A minibinder for a cyclic nucleotide-binding domain, step by step

The starting design is a 63-residue minibinder whose three helices sit against the helices, strands and loops of a cyclic nucleotide-binding domain protein from Eubacteriales. Nothing here is measured: every structure and effect is predicted.

Target sequence: MKPEYAMLQSTALFHGVEEQDREAIINCLNSGVREYSKNQIVLLAGEPVEWIGVVLSGRVQVVREDLFGGRSIVAEFSAGEIFGESLACAQIRQSPVSVIASTDCRVMRLSAEKLLSPCPAMCGHHATLLRNMMHLLAEKNVYLNRKMEILSQKSTRDKVLAYLGEQARRQGTMEPVIPFSREELADFLCVNRSALSKELGRMQQEQLIRFHRNRFILNPDKLQE

Starting binder: GPSRAEGIERFRSMHRYYAPEMGISAELRRLFEEAIDNLAEDPDKDPAALESLANFFVAEFLF

Folding the sequences together gives this model.
């Protein structure tokens, strides 16, 4: 088994694919392994996205031009991780991002066309890969719907209440503990950090909530209004 | 550099261009338009809040 194929064993895409079948499937999907030096462009913004990337070694960063002309790092991927699956499966003709090697790296390209099309020799294994891809995209869709319900709220207060309400429901308690610092929470809610702190203080003063560090206590009687 | 109003318009343009291409549902597109509108109308919002939403869109909806 080629060394680069070992990295794919740990990916979610290959979950449930038996060892004896992995090499044949990878040989079907693999459209090349490319080597990049630090700072080389792996995918240039504006190009068609026809493949899913697998980082075999090193690290890549996803970058975009931010709204104000600067550059923003959107994501980073290291060995064993895949990237670009949503764009490739949607056959996007103009990538909204560039992908740049942040270290010397090796990237395997998996054909999106072959992943999406039946392969006669791989019928059962192809179904497993498609199911895994559907799971990955479905989990992303569930997450996106959940977060957009929060982010579409009009005020900082309503965003906080929507988020804490979801955490309370998920944790089965009116006293949820959240996984964020205040800076991380402000970033997650897409609000100003200072405004978030002021609003939390006002909400506590109004007895809608109490909090200490990452623990919150919701007051359902006050929150009905 | 671009003004806040220009940044919002760039974001709307990016969203409206890519969301249909990605097959994002009409409901999610509407919720996103509402999130953009809320940030556009917030007198206390800063470039970081707009950029957080834009990064979320690119990182999670597109990439």
């Amino acid at each position: 088994m080629k060394p680069e194929y070992a990295m794919l064993q740990s990916t979610a895409l290959f979950h449930g694919v038996e060892e004896q079948d992995r090499e044949a499937i990878i040989n079907c999907l693999n459209s090349g392994v490319r080597e990049y030096s630090k700072n080389q462009i792996v995918l240039l913004a504006g190009e068609p996205v026809e493949w899913i990337g697998v980082v075999l070694s090193g690290r890549v960063q996803v970058v975009r031009e931010d709204l104000f002309g600067g550059r923003s790092i959107v994501a980073e991927f290291s060995a064993g991780e895949i990237f670009g699956e949503s764009l490739a499966c949607a056959q996007i003709r103009q990538s909204p991002v560039s992908v740049i090697a942040s270290t010397d790296c090796r990237v395997m390209r998996l054909s999106a066309e072959k992943l999406l099309s039946p392969c006669p020799a791989m019928c059962g294994h192809h179904a497993t890969l498609l199911r895994n891809m559907m799971h990955l995209l479905a989990e992303k869709n569930v997450y996106l719907n959940r977060k957009m319900e929060i982010l579409s709220q009009k005020s900082t207060r309503d965003k906080v209440l929507a988020y804490l309400g979801e955490q309370a429901r998920r944790q089965g308690t009116m006293e949820p503990v959240i996984p964020f610092s205040r800076e991380e929470l402000a970033d997650f809610l897409c609000v100003n950090r200072s405004a978030l702190s002021k609003e939390l203080g006002r909400m506590q003063q109004e007895q809608l909530i109490r909090f200490h560090r990452n623990r919150f206590i919701l007051n359902p009687d006050k929150l009905q209004e | 550099g671009p003004s806040r109003a220009e940044g919002i318009e760039r974001f709307r343009s990016m969203h409206r261009y890519y969301a249909p291409e990605m097959g994002i549902s009409a409901e999610l597109r509407r919720l996103f338009e509402e999130a953009i509108d809320n940030l556009a109308e917030d007198p206390d919002k800063d470039p970081a809040a707009l950029e957080s939403l834009a990064n979320f869109f690119v990182a999670e909806f597109l990439f």

The binder's third helix makes much of the contact, running from target Phe68 to a largely nonpolar pocket around target Phe77 and Phe83. Its first helix reaches target Leu67 and Ile92, and its second lies along target Met148. Each step mutates the parent sequence, meaning the best design so far.

The first step puts asparagine in place of binder Ser52, which hydrogen-bonds to target Asp187 and touches Cys190. The predicted affinity exceeds that of the parent sequence, and Asn52 is carried forward. The hydrogen bond persists, and binder Leu50 gains contact with target Phe68. The longer polar side chain may meet the aspartate more comfortably.

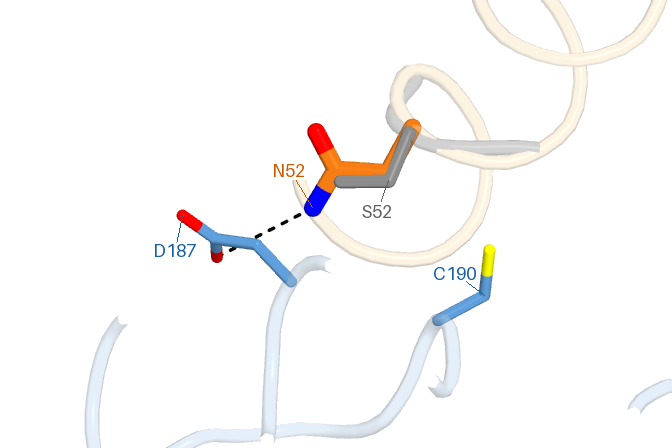
Asparagine (orange) in place of binder Ser52 (gray), with target Asp187 and Cys190 in blue. Only one of the repeated predictions is pictured each time, with dashes for its possible hydrogen bonds; the text follows the consensus of the predictions, so the two can differ.

Next comes glutamine in place of binder Val58, which rests on target Arg64 and Val74. As a result, predicted affinity decreases sharply, so valine stays. Glutamine hydrogen-bonds to Arg64 but leaves Val74, suggesting that a polar bond is a poor substitute for a compact nonpolar fit against these strands.

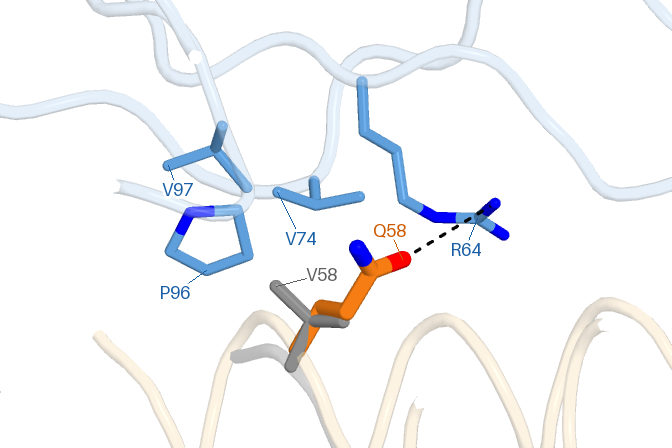
Glutamine in place of binder Val58, with target Arg64, Val74, Pro96 and Val97.

Binder Met22 lies against target Ser86, Leu87, Ala90 and Ile92. Tyrosine in its place weakens predicted binding and is dropped. The ring touches the same residues, so the contacts do not explain the loss, though a rigid, bulky group may fit less easily.

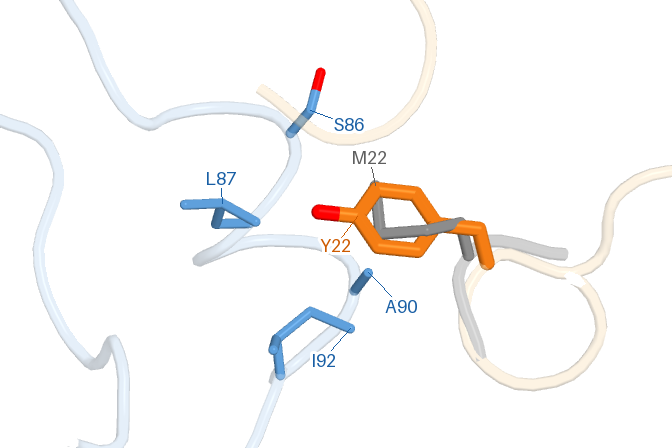
Tyrosine in place of binder Met22, with target Ser86, Leu87, Ala90 and Ile92.

Leucine then goes in place of binder Glu60, which contacts target Tyr143 and Leu144. The modelled affinity trails far behind that of the parent sequence, which is kept. Leucine touches only Leu144, and binder residues 61 to 63 each lose a contact, so the end of the chain probably seats less well.

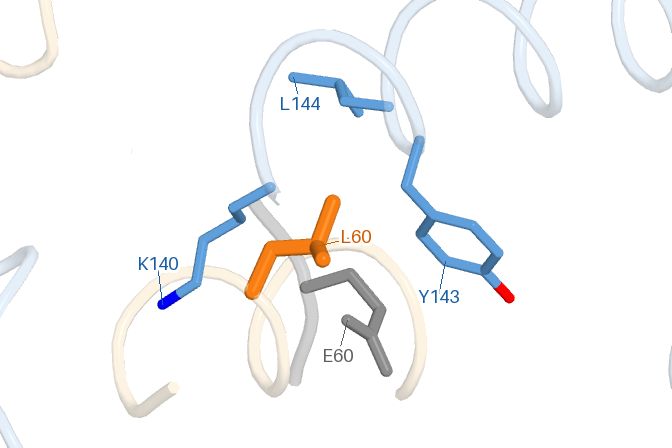
Leucine in place of binder Glu60, with target Lys140, Tyr143 and Leu144.

In the second helix, glutamine goes in place of binder Leu31, which leans on target Met148 and Ser152. Predicted affinity roughly holds, and leucine is retained. Glutamine keeps both contacts, so this position seems not to require a purely nonpolar group.

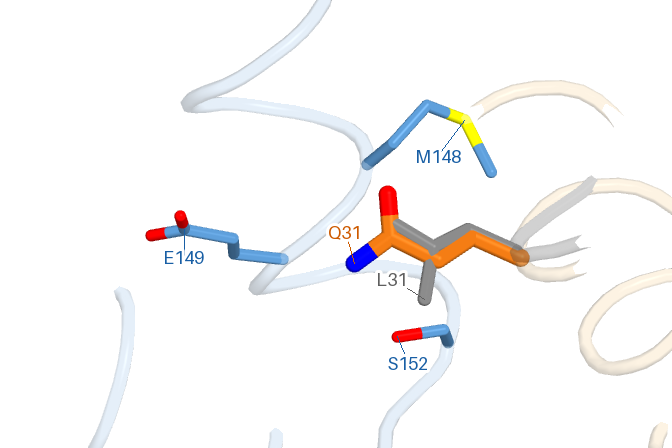
Glutamine in place of binder Leu31, with target Met148, Glu149 and Ser152.

The next step pairs valine in place of binder Met14, which grazes target Arg64, with leucine in place of binder Ala49, which sits against target Cys190 and Val191. The pair greatly weakens predicted binding and is discarded. No reliable bound arrangement emerges. Leucine may crowd a space suited to alanine, but neither mutation is tested alone.

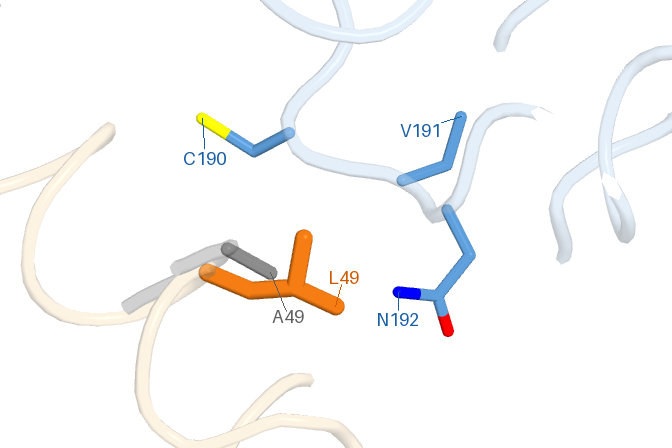
Leucine in place of binder Ala49, with target Cys190, Val191 and Asn192.

Threonine is tried in place of binder Asp46, a loop residue that hydrogen-bonds to target Asn192. The computed affinity falls far short of the parent sequence's, so aspartate stays. Threonine scarcely reaches Asn192, and binder Asp44 and Ala49 lose contacts with the same target loop. The aspartate's bond probably anchors this region.

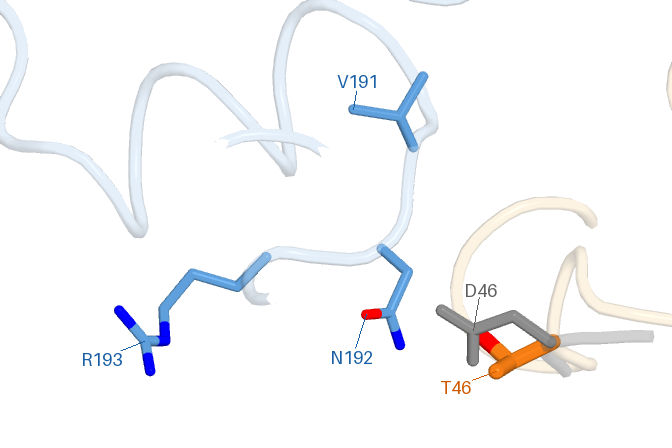
Threonine in place of binder Asp46, with target Val191, Asn192 and Arg193.

Another step combines methionine in place of binder Pro47, which touches target Phe68, with isoleucine in place of binder Val58, on target Arg64 and Val74. Predicted affinity decreases, and neither is kept. Both new residues retain the old partners, leaving the cause unclear; extra bulk or the loss of proline at the helix start could contribute.

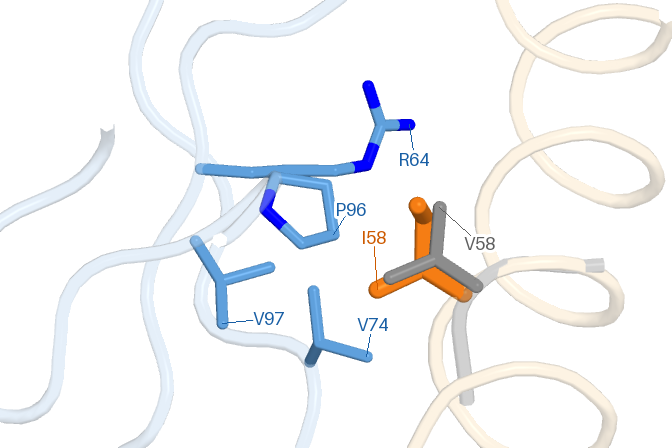
Isoleucine in place of binder Val58, with target Arg64, Val74, Pro96 and Val97.

Binder Phe63 occupies the pocket formed by target Val62, Phe77, Phe83, Gly84, Leu87 and Val97. Tyrosine in its place has essentially no effect on predicted binding, and phenylalanine remains. The contacts are unchanged, suggesting that the pocket accepts either aromatic ring.

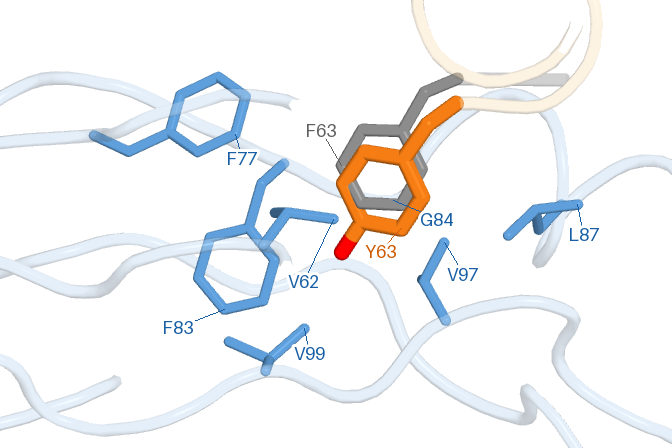
Tyrosine in place of binder Phe63, with target residues including Val62, Phe77, Phe83 and Leu87.

Phenylalanine now goes in place of binder Pro2, beside target Phe68, and glutamate in place of binder Phe56, which covers target Leu144, Lys147, Met148 and Leu151. The predicted affinity is far below that of the parent sequence, and both are dropped. Phe2 adds a backbone hydrogen bond to Phe68. Glu56 forms a salt bridge with Lys147 and a hydrogen bond to target Tyr143, but abandons the leucines and methionine. Losing that nonpolar cover is a plausible cause, although the two mutations cannot be separated.

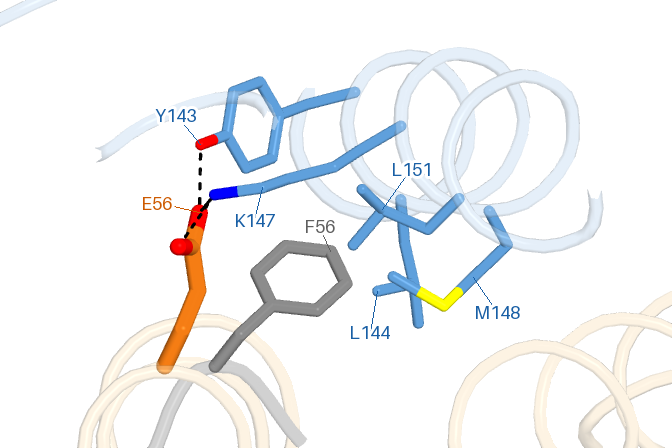
Glutamate in place of binder Phe56, with target Tyr143, Leu144, Lys147, Met148 and Leu151.

With asparagine in place of binder Phe61, which rests on target Leu144, modelled affinity decreases steeply, so the ring stays. Asparagine still touches Leu144, but distant contacts with target Val191 and Asn192 are lost. The large nonpolar ring may help position the whole helix.

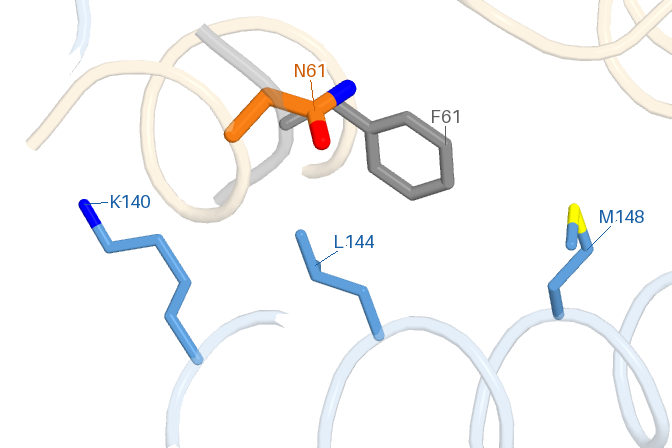
Asparagine in place of binder Phe61, with target Lys140, Leu144 and Met148.

Leucine in place of binder Asp46, the hydrogen-bond partner of target Asn192, severely weakens predicted binding and is rejected. The variant cannot be placed on the target with confidence. As with threonine, the likely problem is the missing bond, which a leucine side chain cannot make.

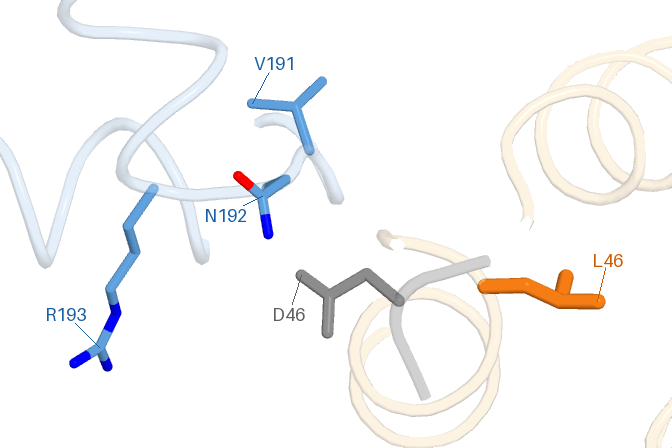
Leucine in place of binder Asp46, laid onto the earlier design's pose, with target Val191, Asn192 and Arg193.

Tyrosine goes in place of binder Arg4, which only brushes target Phe68. The expected affinity exceeds that of the parent sequence, and Tyr4 is carried forward. Tyrosine also makes little contact, so its own interactions do not explain the gain. A salt bridge appears elsewhere, between binder Glu41 and target Lys154, but it also appears in some variants that fare worse.

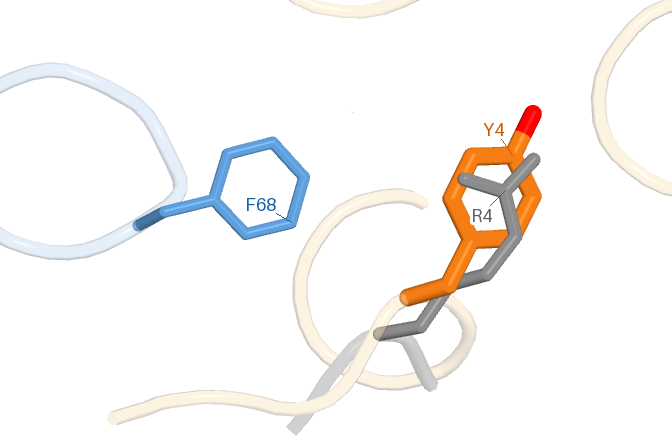
Tyrosine in place of binder Arg4, with target Phe68.

Methionine follows in place of binder Arg10, which lies against target Leu67 and hydrogen-bonds to its backbone. Predicted affinity holds about level, and arginine is retained. Methionine keeps the packing without the bond, suggesting that this bond adds little.

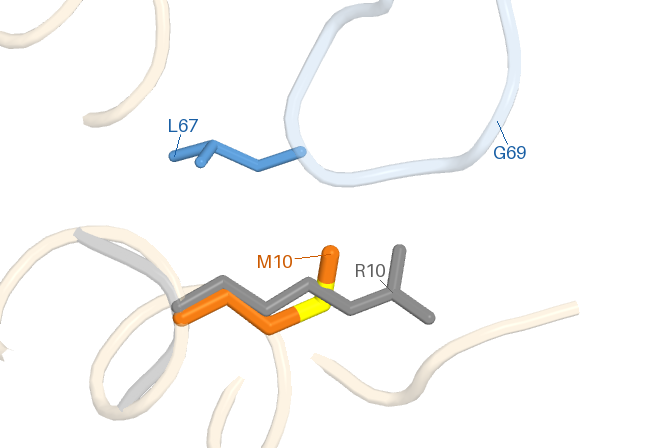
Methionine in place of binder Arg10, with target Leu67 and Gly69.

The next step puts phenylalanine in place of binder Leu28, on target Leu144, Asn145 and Met148, and leucine in place of binder Ala49, on target Val191. Together they weaken predicted binding greatly and are discarded. Phe28 additionally reaches target Asn141 and Leu49 reaches target Cys190, but binder Asp46 loses its bond to target Asn192. Both pairs containing Leu49 fare badly, which hints at crowding there without proving it.

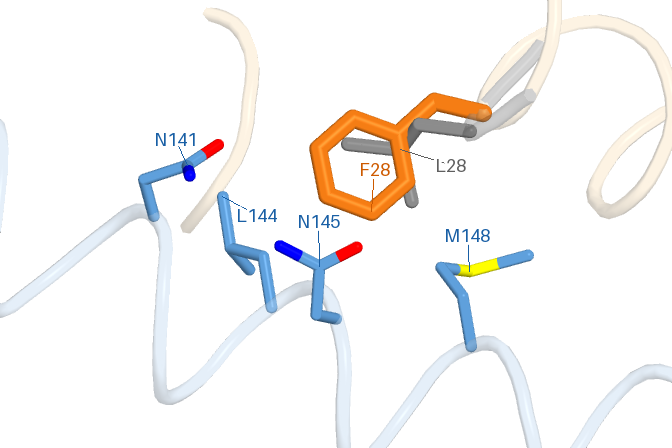
Phenylalanine in place of binder Leu28, with target Asn141, Leu144, Asn145 and Met148.

Valine is tried in place of binder Met22, which spans target Ser86, Leu87, Ala90 and Ile92. The computed affinity about equals that of the parent sequence, so methionine stays. Valine reaches only Ala90 and Ile92. Given the tyrosine result, this site seems to tolerate shrinking better than enlargement.

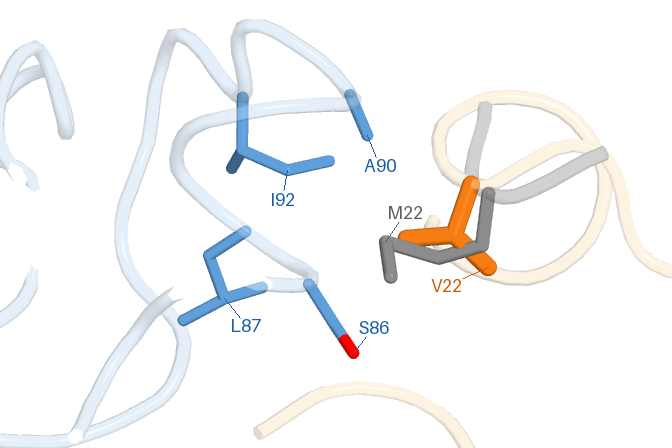
Valine in place of binder Met22, with target Ser86, Leu87, Ala90 and Ile92.

Isoleucine goes in place of binder Asn52, which hydrogen-bonds to target Asp187 and now touches Cys190. As a result, predicted affinity drops sharply, and asparagine stays. Isoleucine touches both residues but lacks the bond that serine and asparagine make, probably leaving the charged aspartate short of a partner.

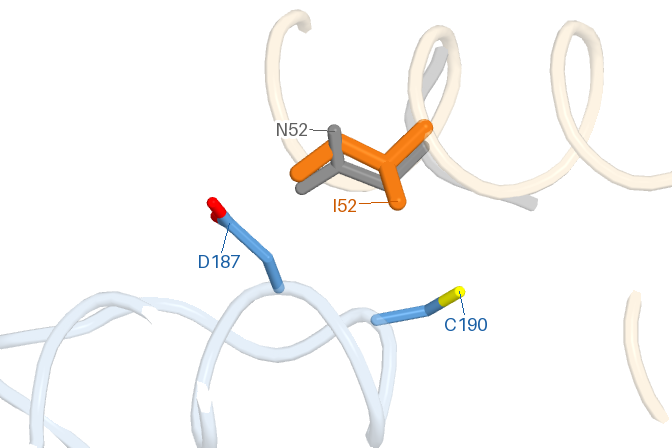
Isoleucine in place of binder Asn52, with target Asp187 and Cys190.

Lysine in place of binder Glu27, which lies near target Glu149, is paired with methionine in place of binder Phe32, which touches target Met148. The pair improves predicted binding, and both are kept. Lys27 forms a salt bridge with Glu149, while Met32 keeps contact with Met148 and binder Phe61 joins it there. Turning repulsion into attraction is a likely contributor, though neither mutation can be credited alone.

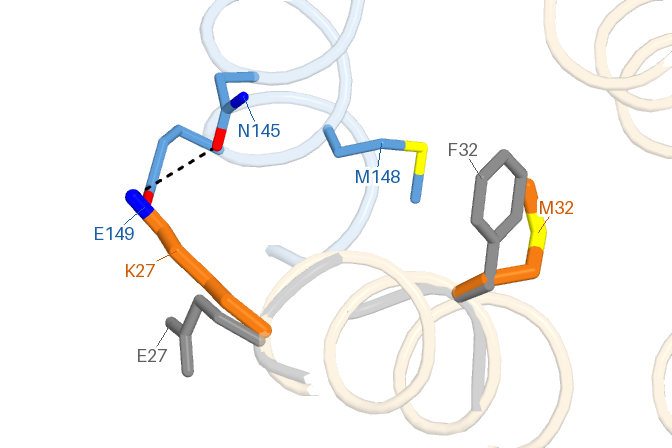
Lysine and methionine in place of binder Glu27 and Phe32, with target Asn145, Met148 and Glu149.

The best design carries Tyr4, Lys27, Met32 and Asn52. Its interface is modelled with confidence, and its predicted binding is far better than the starting design's.

Final binder: GPSYAEGIERFRSMHRYYAPEMGISAKLRRLMEEAIDNLAEDPDKDPAALENLANFFVAEFLF

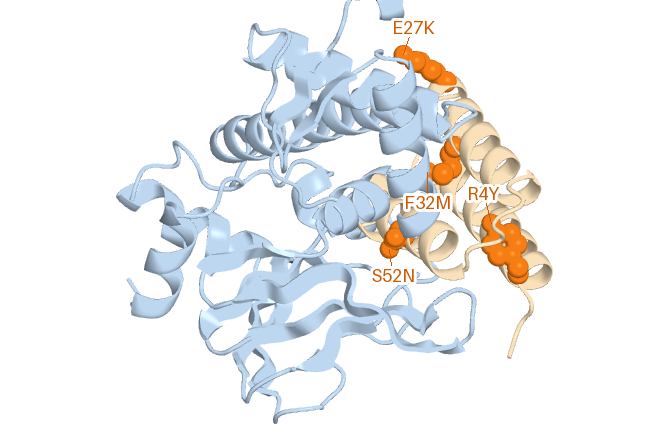
The final complex, with the target pale blue, the binder pale orange and side chains that differ from the start as orange spheres.

Against this target, the predictions favor a third helix with compact valine at binder position 58, phenylalanine at 61 and probably 56, and either phenylalanine or tyrosine at 63. They also favor particular polar residues on the binder: Asp46 bonded to target Asn192, Asn52 bonded to target Asp187, and Glu60 against target Tyr143. Lysine at 27, facing target Glu149, is favored together with methionine at 32, as is tyrosine at 4 for reasons that remain unclear. Binder positions 10 and 31 allow some variation, and 22 accepts a smaller side chain. The changes to avoid are nonpolar replacements at 46, 52 or 60, threonine at 46, polar amides at 58 or 61, tyrosine at 22, and possibly added bulk at 49.